The target is the bacterial coenzyme PQQ synthesis protein D (PqqD).

Target sequence: MRKPKAKVVSGNYMDKIPHIAENHEWRELDDGIVEVDMPHKGFYAKIAQKFFHKPAVSHIKLDKYGSVVWKNIDGERTIYDIVGKMNETFPEEESDMLKRVITFFSTLEMNKFVVLK

Starting nanobody, numbered sequentially along the chain: QVQLQESGGGLVQAGGSLRLSCAASGQTFGINIMGWFRQAPGKEREFVALIFVRVGMMYYADSVQGRFTISRDNAETTVYLQMNSLKPEDTAVYYCAATEGGITTAAEGYQYWGQGTQVTVSS

Predicted starting complex, target first:
């Protein structure tokens, strides 16, 4: 029997397991900030692919919260587990952390940085 | 329906620092990205930096990478541009811009614009 797709984001969303999408290499900078490569399909795709046949990458910097979230994406932790890690790292911000992490993963999924399984 | 107000421009010596602010007001809930552009006399308006206001993801033009930092307040309606190690080439009118659309460095992709603030870097 097929389950209906969840229409409520927060409940079913928390059980999803994020995976970093292919071709999104990343590195940690000296201050603990994560920098993620984004292929230029959204920036220069029409011109660069048409004339140069070379996708370029943009180096997207994540803020201190996004950097910790990103470093905890291991293909095994759920979004709920990652909220727990964030609460350990930023205990004074616990009341807003669930919303922050959900918003972050929603944006990452929309922009193809991660796949939620 | 969205108004953008820049502040913080001025005169500064080369090597110095300056912090610009841009406050968004009105129906700001739909804004996805805010950014900074600049226009020097006789030149076209050029992209400087952008931030996804709700999540703190940032992108910078190569010419300012490592010297400029874009950030936002907790209310996600004000963005800042911290400009360090300023050079005379950074002299321009700096414009705040916002869009409800997707990520772009093209000025045509931004729906809302401020009036601009002058930054002058003396040698």
């Amino acid at each position: 029997m097929r389950k209906p797709k969840a229409k409520v984001v927060s409940g079913n969303y928390m059980d999803k397991i994020p995976h970093i999408a292919e071709n999104h290499e990343w590195r940690e900078l000296d201050d603990g900030i994560v920098e993620v490569d984004m292929p230029h399909k959204g920036f220069y795709a029409k011109i660069a692919q048409k004339f140069f046949h070379k996708p370029a990458v943009s180096h997207i910097k994540l803020d201190k919260y996004g950097s910790v979230v990103w470093k905890n994406i291991d293909g095994e932790r759920t979004i709920y587990d990652i909220v727990g890690k964030m609460n350990e790292t930023f205990p004074e911000e616990e009341s807003d952390m669930l919303k922050r992490v959900i918003t972050f993963f929603s944006t990452l999924e929309m922009n193809k940085f991660v796949v939620l399984k | 329906q969205v108004q953008l107000q820049e502040s913080g421009g001025g005169l500064v010596q080369a090597g110095g620092s300056l912090r610009l602010s841009c406050a968004a007001s009105g129906q700001t809930f739909g804004i996805n990205i805010m950014g900074w552009f600049r226009q020097a006399p006789g030149k076209e308006r050029e992209f400087v930096a952008l931030i996804f206001v709700r999540v703190g993801m940032m992108y910078y033009a190569d010419s300012v990478q490592g010297r400029f930092t874009i950030s936002r307040d907790n209310a996600e309606t004000t963005v800042y541009l911290q400009m360090n190690s300023l050079k005379p080439e950074d002299t321009a009118v700096y414009y705040c811009a916002a869009t409800e659309g997707g990520i772009t460095t093209a000025a045509e992709g931004y729906q809302y614009w401020g009036q601009g603030t002058q930054v002058t870097v003396s040698s």

All structures and binding outcomes below were predicted by computation, not measured.

## Variant 1: Y59P

Tyr59, in the binder's CDR2, lay against the target's strand residues Ser58, His59 and Ile60. With Y59P in place, predicted binding rose, and this became the working design.

Pro59 touched only target Ile60, and the nanobody shifted. Binder Tyr60 gained a backbone hydrogen bond with target His59, and binder Phe52 met the target's helix at Thr107 and Asn111. Target Asp63 lost its packing with binder Met58 and its salt bridge with binder Arg72. The compact proline probably allowed a fit that outweighed those losses.

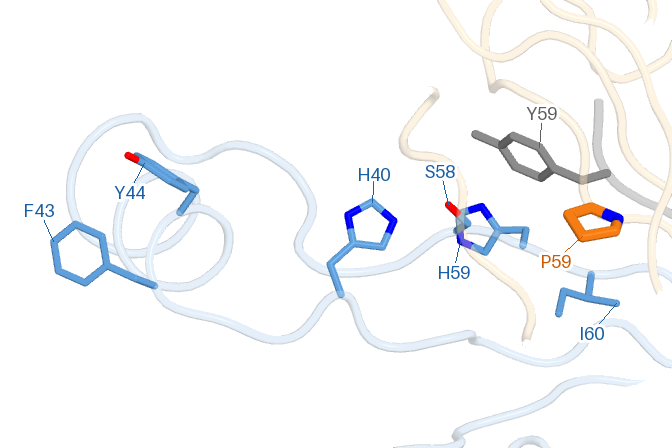
Y59P near target Ser58, His59 and Ile60, with the old side chain gray, the new one orange and target residues blue. Dashes in these pictures mark polar contacts in a single prediction; the description keeps to bonds found in a majority of the models.

## Variant 2: V55I/M57A/P59Y

In CDR2, Val55 touched target Thr103, Phe104 and Thr107, while Pro59 touched target Ile60. Binder Met57 sat among target Ile60, Leu62, Phe104, Leu108 and Phe113. Variant V55I/M57A/P59Y was predicted to be a severely compromised binder.

Ala57 reached only target Leu62, Ile55 lost target Thr103, and Tyr59 added target Ser58. The pose moved, breaking the backbone bonds to target Asp63 and His59. Emptying the hydrophobic pocket was a plausible cause, though no change was isolated.

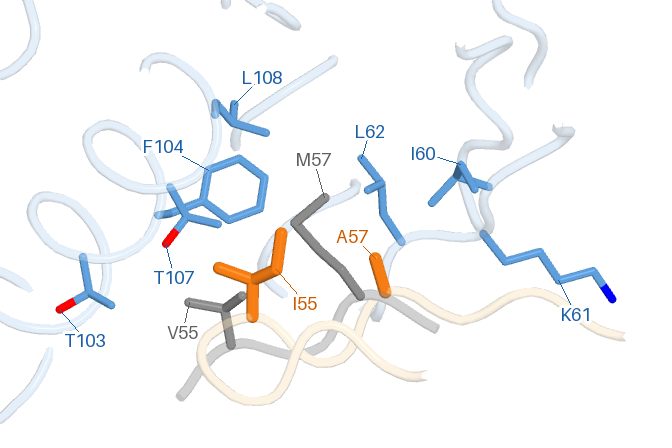
M57A and V55I near target Ile60, Leu62, Phe104 and Thr107.

## Variant 3: Y112T

Tyr112, in CDR3, had no lasting contact with the target. Upon Y112T, the complex was predicted to form about as readily as before. Threonine found no partner either, and the working design kept tyrosine.

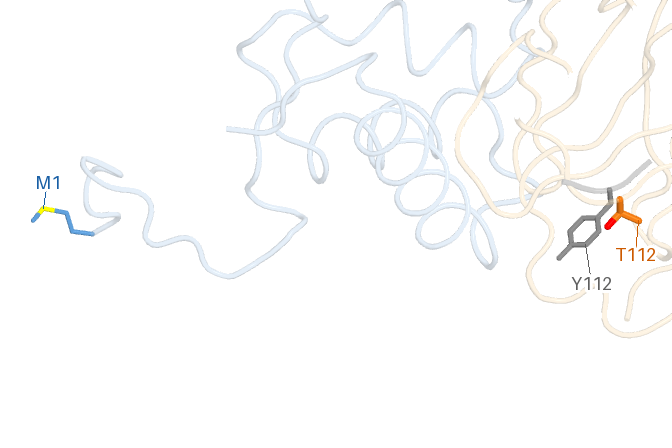
Y112T with target Met1.

## Variant 4: M57Y

M57Y put an aromatic ring where binder Met57 filled the pocket around target Leu62 and Phe104. The predicted call was far worse. No reliable pose emerged, so the new contacts were unknown. A rigid ring with a polar tip may have fitted poorly where flexible methionine could adapt.

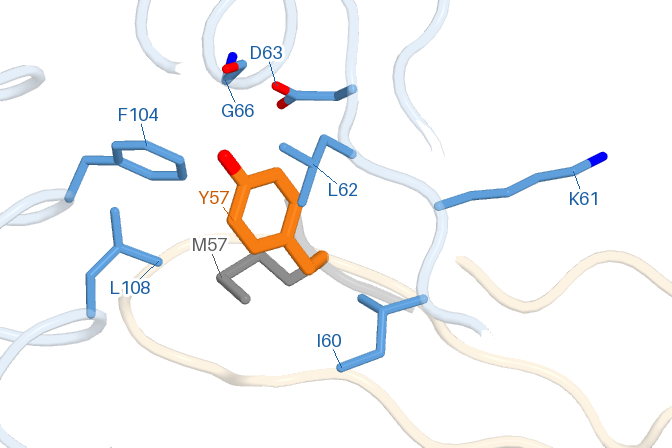
M57Y laid onto the earlier design's pose, near target Ile60, Leu62, Phe104 and Leu108.

## Variant 5: E100D

Glu100, in CDR3, did not consistently touch the target. The E100D change left predicted affinity essentially intact and was not kept. The shorter acid also stayed out of contact, which probably explained the result.

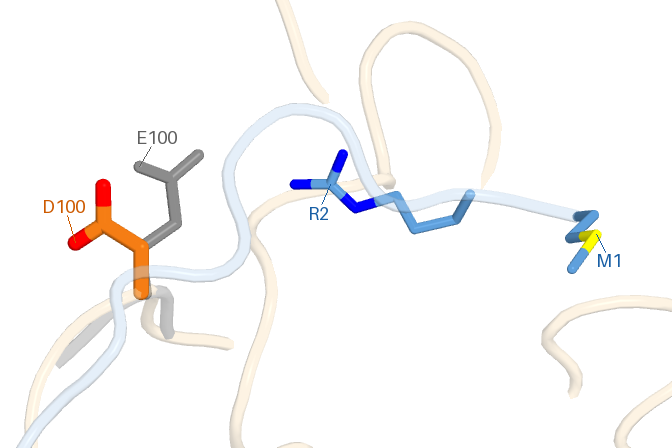
E100D with target Met1 and Arg2.

## Variant 6: M58H

Binder Met58 paired with target Lys61 through a backbone hydrogen bond. Given M58H, binding was expected to be greatly diminished. The variant could not be placed with confidence. Histidine can make the same backbone bond, so that contact did not explain the loss.

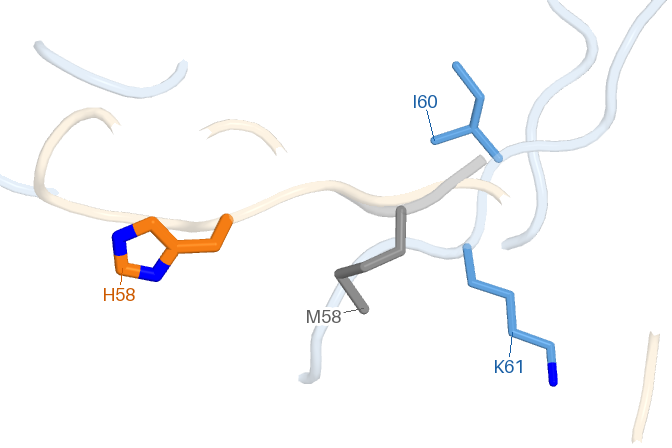
M58H overlaid on the earlier design's pose, beside target Ile60 and Lys61.

## Variant 7: Q27M

Gln27, in CDR1, had no stable partner on the target. With Q27M in place, predicted binding stayed level. Methionine found nothing to settle against, suggesting a position outside the interface, and glutamine was retained.

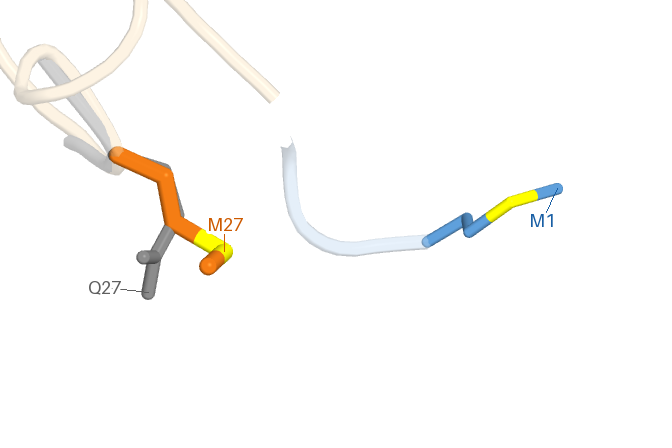
Q27M with target Met1.

## Variant 8: G102T

Gly102, in CDR3, only grazed target Asn111. Variant G102T behaved as an improved binder in the predictions and joined Y59P in the working design.

Thr102 rested against the target's helical Met110 and Asn111, and neighbouring binder Ile103 gained contact with target Phe113. A small side chain probably covered surface that glycine left open, and its branching may have steadied the loop.

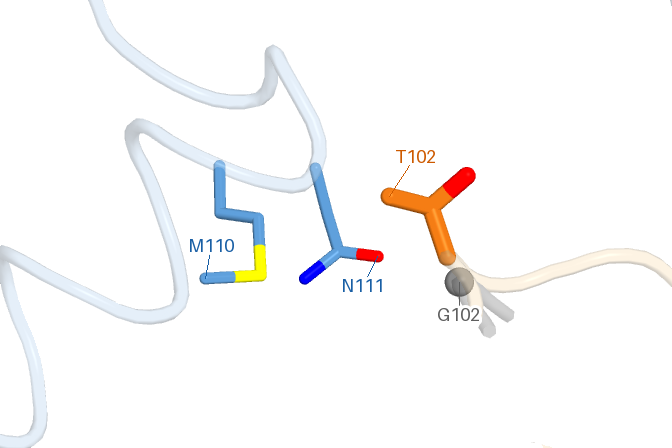
G102T beside target Met110 and Asn111.

## Variant 9: G56F/P59Q/I103T

Binder Gly56 made a backbone bond with target Asp63, and Pro59 touched target Ile60. Binder Ile103 contacted target Met38, Asn111 and Phe113. Upon G56F/P59Q/I103T, the complex was predicted to form far less readily.

Phe56 kept the backbone bond and Gln59 hydrogen-bonded to target Ser58, but Thr103 packed only against target Met38. Hydrogen bonds from binder Tyr60 and Asp62 to target His59 disappeared, as did one from binder Gln65 to target Glu35. These losses may have added up, but no single change could be blamed.

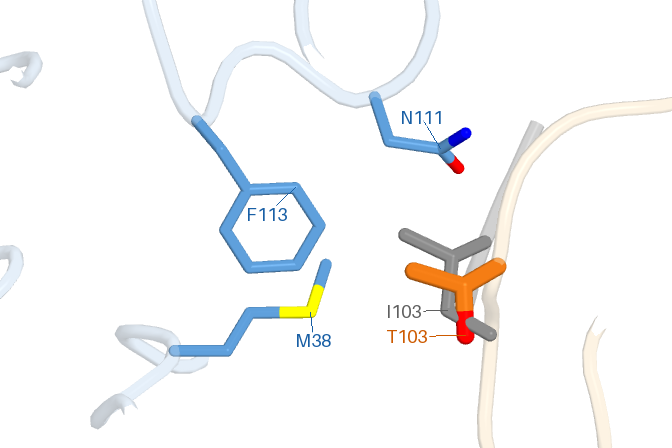
I103T near target Met38, Asn111 and Phe113.

## Variant 10: M58W

M58W enlarged binder Met58, the backbone partner of target Lys61. The computed verdict was far worse.

Trp58 preserved that bond and added packing against target Leu62 and Asp63. However, the pose shifted, and binder Asp62 and Gln65 lost their hydrogen bonds. Accommodating the large ring apparently cost more than it gained in this setting.

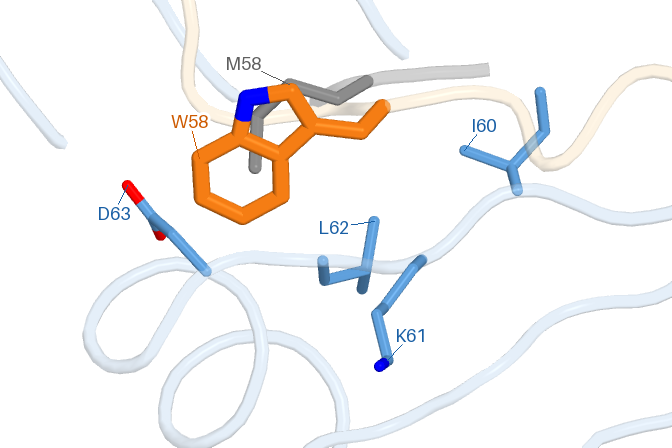
M58W beside target Ile60, Lys61, Leu62 and Asp63.

## Variant 11: T105W

Thr105, in CDR3, lightly brushed target Met38, His40 and Ser58. The T105W change compromised predicted affinity.

Trp105 packed against those residues and hydrogen-bonded to target His40, but binder Ile103 lost target Phe113. The added bulk may have drawn the loop away from the hydrophobic patch.

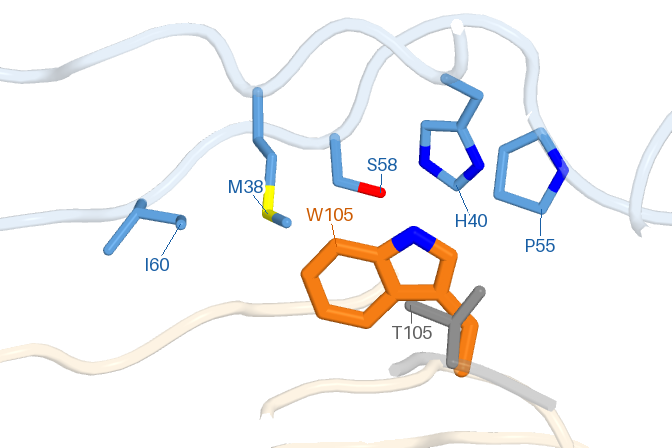
T105W near target Met38, His40 and Ser58.

## Variant 12: P59R

Binder Pro59 rested on target Ile60. Given P59R, the expectation was weaker binding.

Arg59 kept that contact and hydrogen-bonded to target Ser58, while binder Tyr60, Asp62 and Gln65 lost their hydrogen bonds. The long side chain probably disturbed the adjoining stretch without enough compensation.

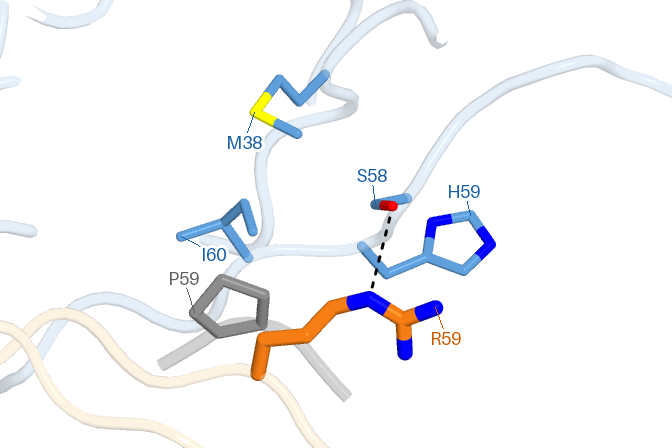
P59R near target Ser58, His59 and Ile60.

## Variant 13: I103F

Binder Ile103 lay against target Met38, Asn111 and Phe113, with its backbone bonded to that asparagine. With I103F in place, modelled binding held about level, and the change was not adopted.

Phe103 kept the hydrogen bond and target Met38 but lost its other packing, and binder Thr102 slipped off target Asn111. The surviving contacts apparently sufficed.

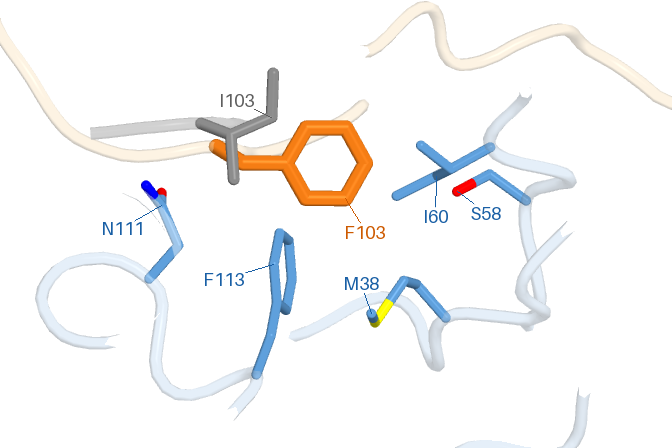
I103F near target Met38, Asn111 and Phe113.

## Variant 14: I103L

I103L moved the branch point of the same binder side chain, which touched target Met38, Asn111 and Phe113. The variant was predicted to be equivalent to the working design, which kept isoleucine.

Leu103 retained the backbone bond and packing with target Met38 and Phe113, suggesting that this site accepted several hydrophobic shapes.

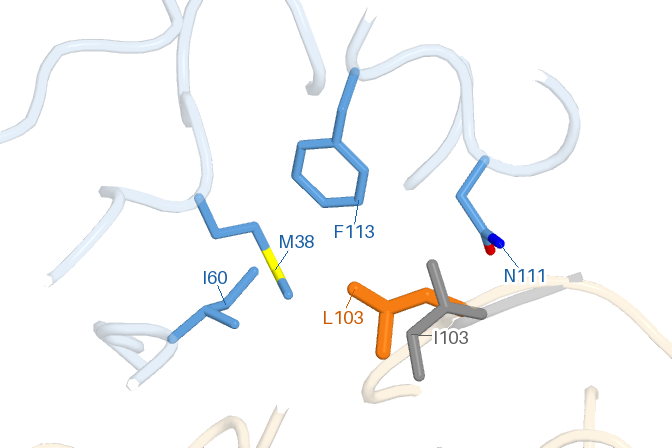
I103L near target Met38, Ile60, Asn111 and Phe113.

## Variant 15: F52I/G56D/P59I

In CDR2, Phe52 leaned on target Thr107 and Asn111, Gly56 bonded to the backbone of target Asp63, and Pro59 touched target Ile60. Upon F52I/G56D/P59I, the modelled complex formed much less readily.

There was no dependable pose to inspect. Losing the aromatic ring or placing an acid near target Asp63 could have hurt, but the effects could not be separated.

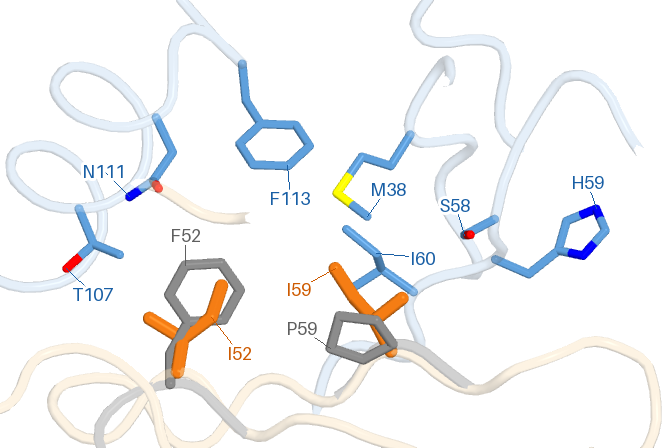
P59I and F52I laid onto the earlier design's pose, near target Ile60, Thr107 and Asn111.

## Variant 16: M58W/P59T/I103F

Binder Met58 paired with target Lys61, Pro59 touched target Ile60, and Ile103 contacted target Met38, Asn111 and Phe113. For M58W/P59T/I103F, the predicted call was better, and all three changes were kept.

Trp58 held its backbone bond and lay along target Lys61, Leu62 and Asp63. Thr59 still touched target Ile60 and hydrogen-bonded to the backbone of target His59. Phe103 spread over target Met38, Ser58 and Ile60 while keeping its bond to target Asn111. Binder Tyr60, Asp62 and Gln65 lost their hydrogen bonds, so those were evidently not essential.

Alone, M58W had been predicted to be far worse and I103F neutral. Thr59 may have secured the strand in a way that suited both rings, but it was never tried alone, so the gain belonged to the combination.

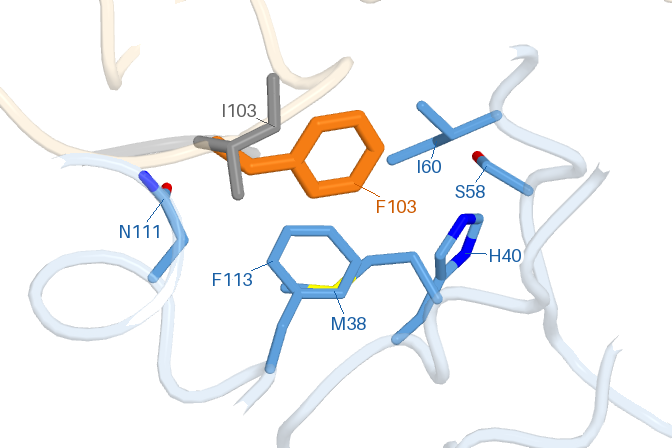
I103F near target Met38, Ser58, Ile60 and Asn111.

## What the predictions favored

The best design was variant 16, carrying M58W/Y59T/G102T/I103F relative to the start. It had a confidently modelled interface and far better predicted binding than the starting nanobody.

Final sequence: QVQLQESGGGLVQAGGSLRLSCAASGQTFGINIMGWFRQAPGKEREFVALIFVRVGMWTYADSVQGRFTISRDNAETTVYLQMNSLKPEDTAVYYCAATEGTFTTAAEGYQYWGQGTQVTVSS

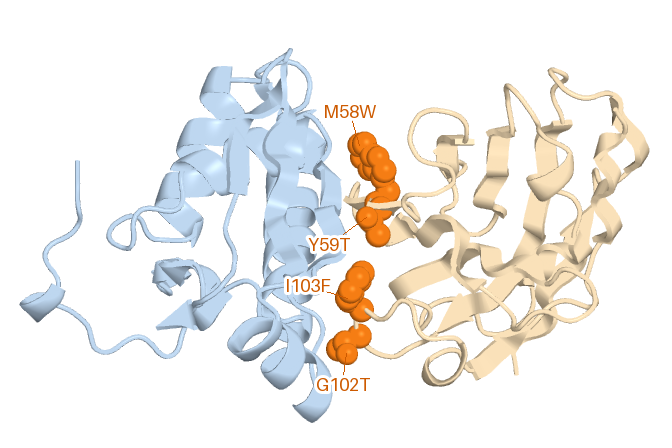
The final complex, with the target pale blue, the binder pale orange and side chains that differ from the start as orange spheres.

The predictions favored a CDR2 that paired with the target's strand and adjoining loop, through backbone bonds from binder Gly56 and residue 58 to target Asp63 and Lys61. Flexible, hydrophobic binder Met57 filled the pocket between strand and helix, while binder Phe52 and Val55 covered the helix. Binder position 59 did best with a compact residue: proline, or threonine alongside Trp58 and Phe103. In CDR3, the preference was for threonine at 102 against target Met110 and Asn111, and a sizeable hydrophobic residue at 103 against target Met38.

On the binder, the predictions argued against tyrosine and probably alanine at 57, histidine or an unaccompanied tryptophan at 58, tyrosine or arginine at 59, and tryptophan at 105. The changes at 27, 100 and 112 offered nothing. Extra contacts at a changed residue often came with losses elsewhere, so they did not by themselves signal better predicted binding.